A proline on one of the target's loops sat at the heart of this site, with aromatic side chains of a nanobody (VHH) gathered around it. The target was a LamG domain-containing protein from a Poribacteria bacterium, possibly a single domain of it. All structures and binding effects here were model predictions, and experiments might show otherwise.

Target sequence: MQFAGAKPDCIAVKNHHYSKANVAEFTILAWVKAPSRGMIASWDRSEFFHFGVGDDQLGNNDFAAFDTCCPITDWHGKTKITDDKWHHVVASYNRGKQLIFVDGKLDAEKTVGHKLMGKEIVRYGYIGTGSEAATFGAPTGPTWVFKGIMDEFMLFHRCLTADEVAHLATGPAHPF

Starting binder: EVQLVESGGGLVQAGGSLRLSCVASGILVFKDYNAWYRQPPGNERDWVATIEGEELEYADSVKGRFTVSRDNAKNTLYLQMNSLEPEDTATYYCWDYDENIWGQGTLVTVSS

Computed backbone of the complex, before any changes:
Amino acid sequence: MQFAGAKPDCIAVKNHHYSKANVAEFTILAWVKAPSRGMIASWDRSEFFHFGVGDDQLGNNDFAAFDTCCPITDWHGKTKITDDKWHHVVASYNRGKQLIFVDGKLDAEKTVGHKLMGKEIVRYGYIGTGSEAATFGAPTGPTWVFKGIMDEFMLFHRCLTADEVAHLATGPAHPF
Amino acid sequence: EVQLVESGGGLVQAGGSLRLSCVASGILVFKDYNAWYRQPPGNERDWVATIEGEELEYADSVKGRFTVSRDNAKNTLYLQMNSLEPEDTATYYCWDYDENIWGQGTLVTVSS
């Protein structure tokens, strides 16, 4: 999917939202080809999480970012992914253990104190922009929208293993 | 109006000990879920310790050296830091889940 970096080049997520501080595990991933920073997906950084190319909070323009609540813990990977080439980017959460993978390889890890992520508040998500949405399709979050091409966005309700991540990164579905 | 105030930071020699305190003021009453974080100079804020009910959790880098506790009668959260190392140098922050607020921080400097 092509994102020009302008609203409304985003996708409101209807079939998945969060409402409770009970998120123990998940994995989020996509193939991205991006020239600059932008949000891959968000269910609100301040209440649940966001996942992006870059992170405005740390002055990070080039590295995968995966910020979870609560409290908000901003951090990022170490591999530049804003070179306008295809990269497979994965973030996983497992009871406070957080991993970022780039191109099938572990890129960075961070341990946070919150084993169950989130807050007691409703949040719907967006692909391609930030979210503050309390209902499906409500107002988006910050203006740093995704620019470039995104494919094979996936969210799993469990933490994928390193072998599973490596396998997904070798798939023939990504453009060559 | 509602705030967390850390105290007890300062300069200490490696191997020394400090006890940090975090006092909640205003109408805030510590309930169940609180944490200590630290921010080393020029670095990200890192998790240190969590107290949730009677459950205590520690980052690997401080396990066995630091102890988190809460005194509900004094509405105060504590961090006992023993066997301090230069790598423990940071501004230490307490955090409250229910109000989702941070304190202003207290600086700990560990000299070699």

Numbering ran sequentially along each chain, without an antibody scheme. The starting binder relied mostly on its framework. Its Tyr37 and Trp102, with Trp95 of CDR3, packed on target Pro71. Trp95 also met target Cys70, and Tyr37 hydrogen-bonded to the backbone of target Gly113. Binder Trp47 lay along target Thr111, Val112 and Gly113, and binder Glu44 rested on target Trp75. Target Lys110 formed salt bridges with binder Glu44 and Asp46 and a hydrogen bond with the backbone of binder Arg45. In CDR2, Glu57 packed and formed a salt bridge with target Lys115.

The first candidate carried Tyr97Ile in CDR3, and its predicted outcome was a loss of binding. The tyrosine had only grazed target Ala21, Gly118 and Lys119, and the mutant could not be placed reliably. Such light contacts did not explain the loss, though a flat ring may have supported CDR3 in a way that a branched side chain could not.

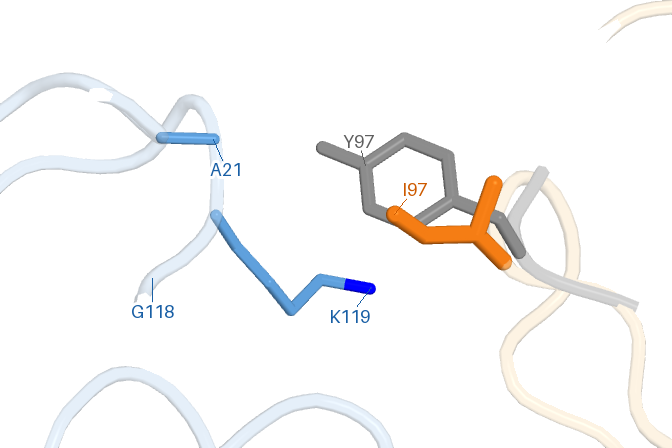
Tyr97Ile laid onto the earlier pose near target Ala21, Gly118 and Lys119, with the old side chain gray, the new one orange and target residues blue. Throughout, dashed lines are the polar contacts of just the one model drawn; the discussion ignores those that don't recur across predictions.

Binding with Glu57Tyr and Tyr97Leu was predicted to worsen. The pair removed both the charge facing target Lys115 and the ring at binder position 97. No dependable pose emerged, and either mutation could have been responsible.

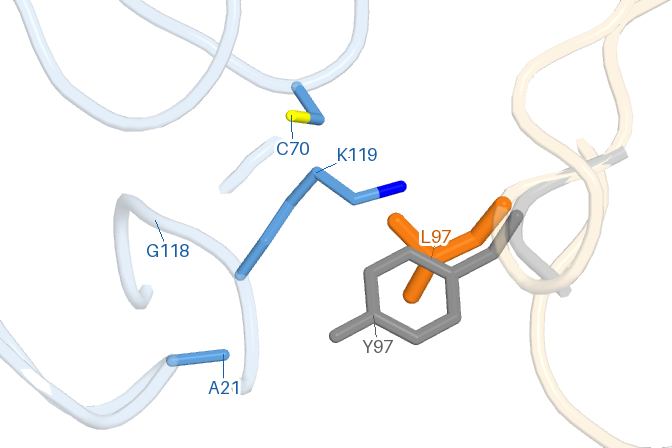
Tyr97Leu laid onto the earlier pose near target Ala21, Cys70, Gly118 and Lys119.

The Tyr97Asp mutant showed diminished binding in the model. An acid might have paired with nearby target Lys119, but the binder's position was too uncertain to show this. With isoleucine and aspartate each losing on its own, the missing tyrosine seemed the likelier cause.

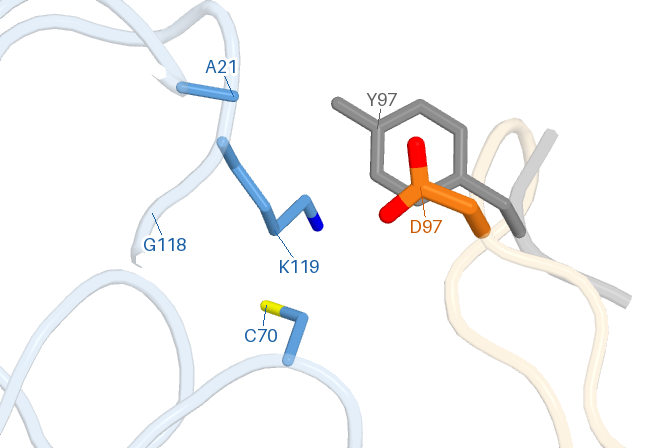
Tyr97Asp with target Ala21, Cys70, Gly118 and Lys119.

Against the running best, still the starting design, Glu57Ser with Asn100Ala was predicted to make a poorer binder. Serine could not replace the salt bridge to target Lys115, while Asn100 of CDR3 had merely brushed target Ser46 and Lys119. The lost charge was a plausible cause, but the pose was unreliable and the two effects could not be separated.

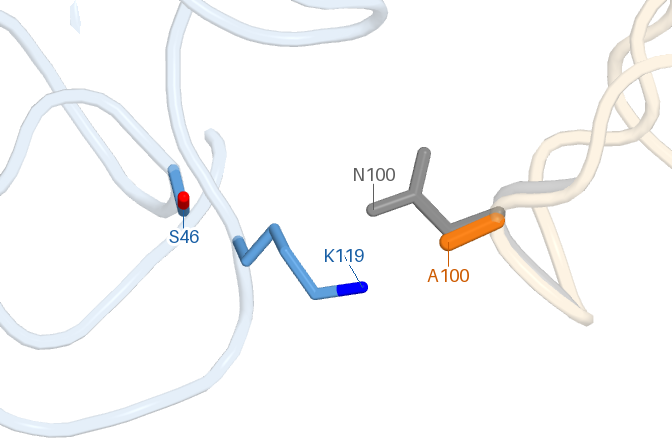
Asn100Ala laid onto the earlier pose near target Ser46 and Lys119.

When Tyr33His and Asn100Glu were introduced, the model showed tighter binding. In CDR1, Tyr33 had skimmed target Cys70, Gly113, His114 and Lys115, and histidine kept no lasting contact. Glu100, however, packed against target Lys119 and formed a salt bridge with it. That pairing offered a reasonable explanation, although it was not tested alone. Both mutations were carried forward.

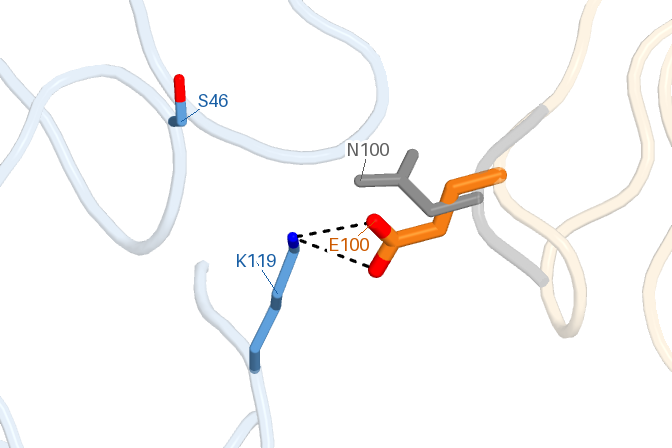
Asn100Glu with target Ser46 and Lys119.

The predicted outcome of Tyr97Pro with Glu100Asp was a large loss of binding. Tyr97 had been lightly touching target Ala21 and Gly118, and Glu100 had held target Lys119, but the mutant gave no trustworthy pose. Aspartate preserved the charge, whereas proline removed the ring and restricted the backbone, making it the stronger suspect.

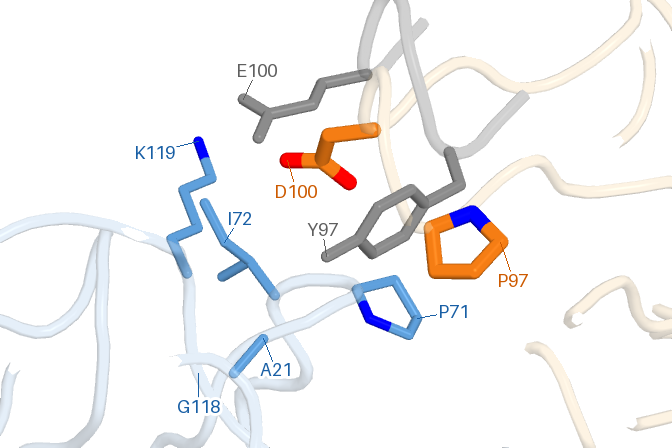
Tyr97Pro and Glu100Asp with target Ala21, Pro71, Ile72, Gly118 and Lys119.

Binding with His33Arg, Glu54Asp and Glu100Asp was predicted to improve. Where histidine had found no steady partner, Arg33 hydrogen-bonded to the backbone of target Cys70, as suits a long side chain tipped with hydrogen-bond donors. Asp100 kept the salt bridge to target Lys119 but gave up the packing. Position 54 in CDR2 made no persistent contact before or after. The new hydrogen bond was the most visible gain, though credit could not be divided, and all three mutations entered the running best.

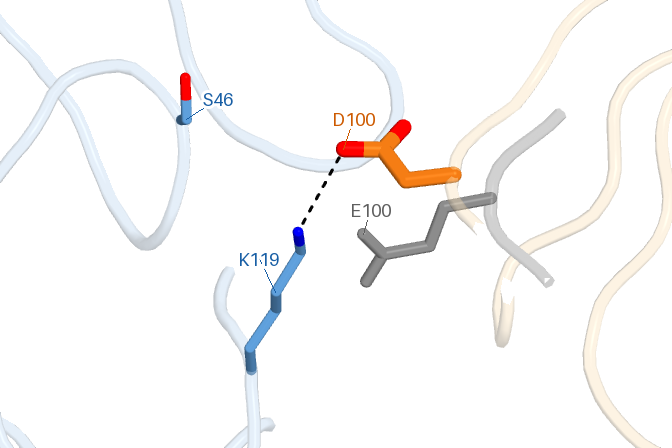
Glu100Asp with target Ser46 and Lys119.

The mutant combining Arg33Val and Glu57Gly had greatly diminished predicted binding. Valine lost the hydrogen bond to target Cys70. Glycine lost the contact with target Lys115, which by then was packing alone. Binder Tyr37 also came off target Thr73, which it touched in the running best, suggesting that the disturbance spread beyond the mutated positions.

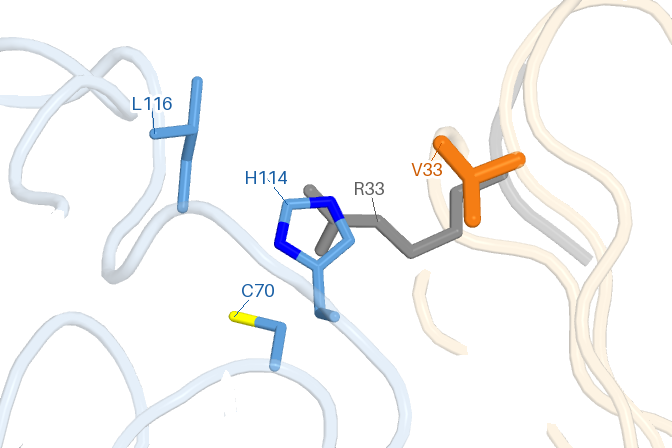
Arg33Val with target Cys70, His114 and Leu116.

Against the running best, Trp95Phe, Tyr97Arg and Asp100Glu together were predicted to leave a much poorer binder. Trp95 had covered target Cys70 and Pro71, Tyr97 had come to pack on Cys70, and Asp100 had paired with target Lys119. The mutant's contacts could not be established. A smaller ring at 95 and a positive charge at 97 may both have suited this largely nonpolar patch less well.

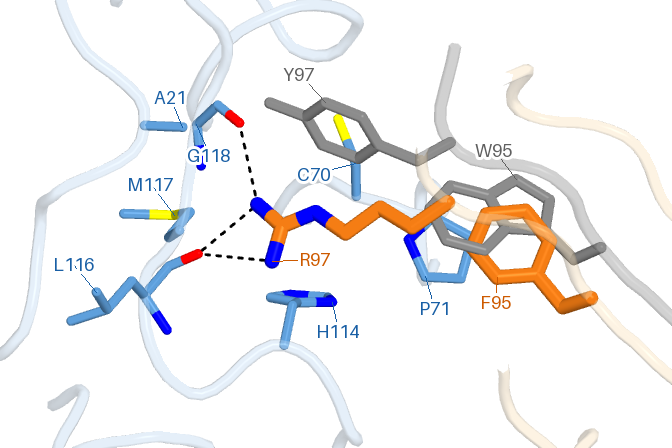
Trp95Phe and Tyr97Arg with target Ala21, Cys70, Pro71, His114, Leu116, Met117 and Gly118.

Introducing Arg33Tyr, which restored the starting residue, gave far looser binding in the model. The hydrogen bond to target Cys70 gave way to glancing contacts with Cys70, Gly113 and His114, and binder Tyr37 again left target Thr73. This single mutation showed that arginine itself mattered, probably because it could reach the target backbone.

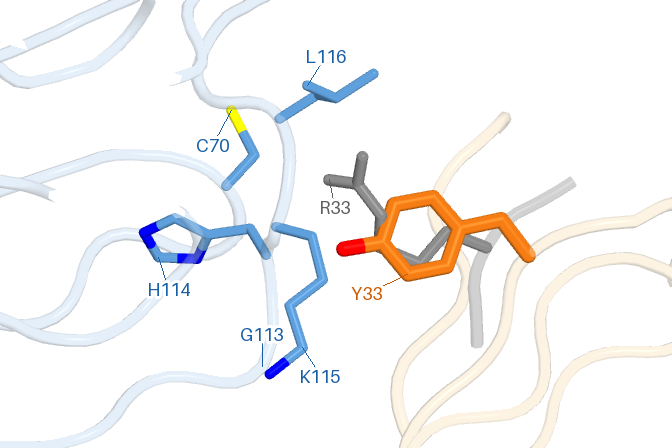
Arg33Tyr with target Cys70, Gly113, His114, Lys115 and Leu116.

The computed outcome of Glu57Trp, Tyr97Leu and Asp100Leu was a large loss of binding. Hydrophobic residues replaced the acids facing target Lys115 and Lys119, and the ring on target Cys70 was removed. Neither lysine was likely to benefit from losing its opposite charge, but without a credible pose the cause stayed unresolved.

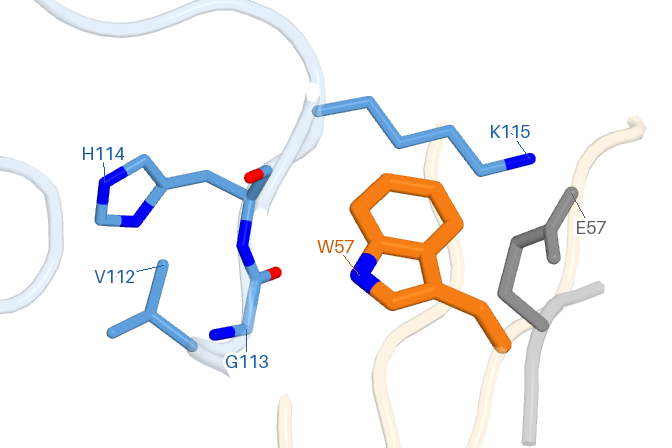
Glu57Trp with target Val112, Gly113, His114 and Lys115.

Binding with Arg33Phe was predicted to worsen sharply. Phenylalanine packed on target His114 but could not hydrogen-bond to Cys70. Elsewhere, binder Glu44 gained packing on target Leu58, binder Arg45 a hydrogen bond to the backbone of target Ile72, and binder Asp100 packing on target Lys119, while Tyr37 lost target Thr73. The added contacts apparently did not make up for the arginine.

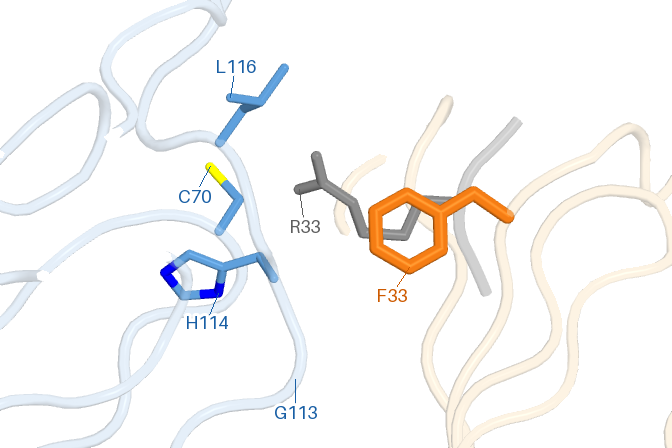
Arg33Phe with target Cys70, Gly113, His114 and Leu116.

The Asn34Thr mutant, altered in CDR1, showed enhanced predicted binding and became the running best. Neither residue made steady contact with the target, so direct contacts did not explain the gain. Threonine's branched side chain may have steadied the backbone beside Arg33. In this design, Arg33 hydrogen-bonded to the backbones of both target Cys70 and Leu116 and packed on His114.

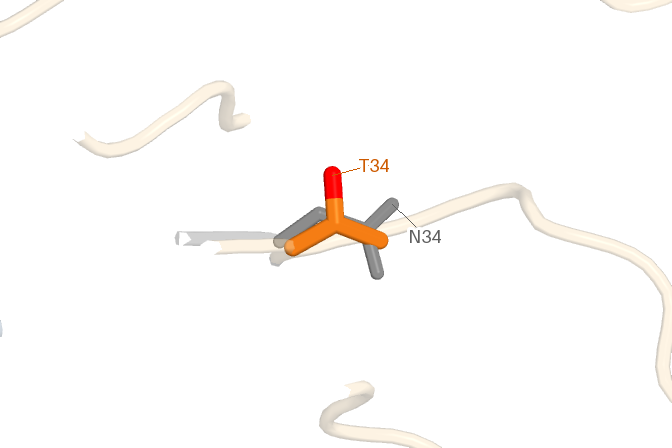
Asn34Thr, with no target residue close enough to be drawn.

Against the new running best, Arg33Val alone was predicted to make a much poorer binder. Valine still packed on target His114 but lost the hydrogen bonds to Cys70 and Leu116. As with phenylalanine, this suggested that packing was no substitute for arginine's polar tip.

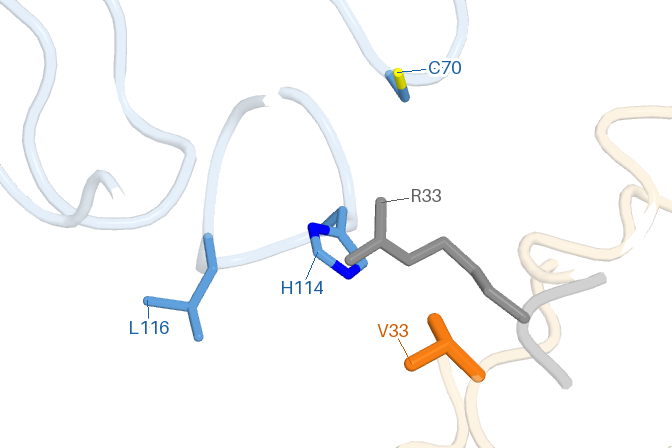
Arg33Val with target Cys70, His114 and Leu116.

With Glu57Gln and Asp100Glu introduced, the model showed far looser binding. Glu57 had packed on target Lys115, and Asp100 had both packed and paired with target Lys119. No secure pose remained for comparison. Glutamate at 100 had served in an earlier running best, which cast suspicion on neutralizing position 57, although the shorter aspartate might have fitted this later design better.

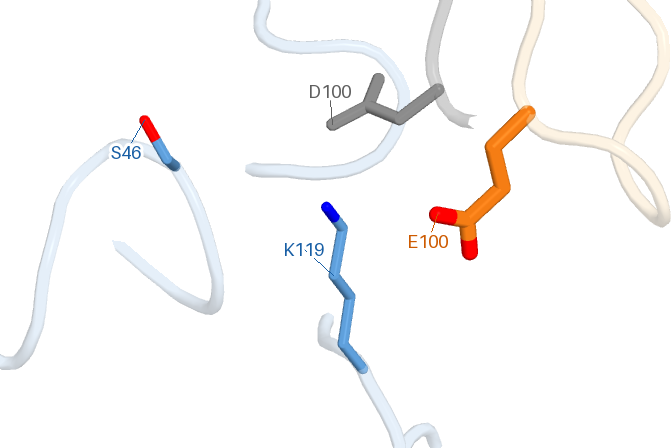
Asp100Glu with target Ser46 and Lys119.

The best design overall was the Asn34Thr candidate, which differed from the start by Tyr33Arg, Asn34Thr, Glu54Asp and Asn100Asp. Its predicted binding was far better than the starting binder's, and its interface was modelled with moderate confidence.

Final binder: EVQLVESGGGLVQAGGSLRLSCVASGILVFKDRTAWYRQPPGNERDWVATIEGDELEYADSVKGRFTVSRDNAKNTLYLQMNSLEPEDTATYYCWDYDEDIWGQGTLVTVSS

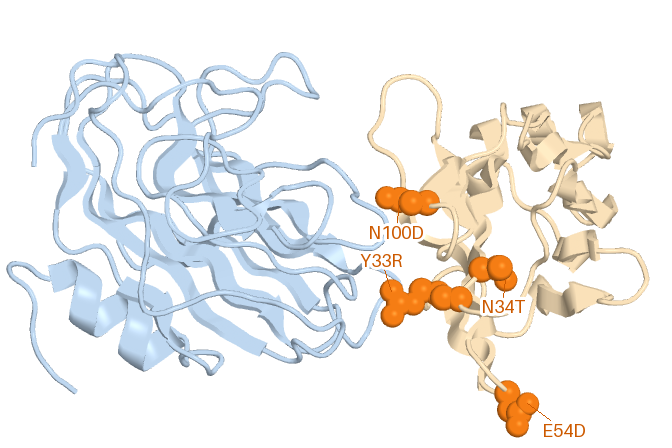
The whole final complex, with the target pale blue, the binder pale orange and side chains that differ from the start as orange spheres.

The predictions favored an aromatic core, with binder Tyr37, Trp95 and Trp102 around target Pro71 and Trp47 along target Thr111 to Gly113, and with binder Glu44 and Asp46 paired to target Lys110. These contacts were present at both start and finish, though none was tested by a single mutation. The clearest preference was for arginine at binder position 33, donating hydrogen bonds to the backbone of target Cys70 and Leu116, with threonine beside it at 34. Tyrosine was favored at 97, where it finally packed on target Cys70 and hydrogen-bonded to the backbone of Gly118. Acids were favored at 100, facing target Lys119, and at 57, facing target Lys115, although these were only changed alongside other mutations, as was position 54, whose role remained unknown. The predictions argued against valine or aromatic rings at 33, non-aromatic residues at 97, and removing the negative charges opposite the target's lysines.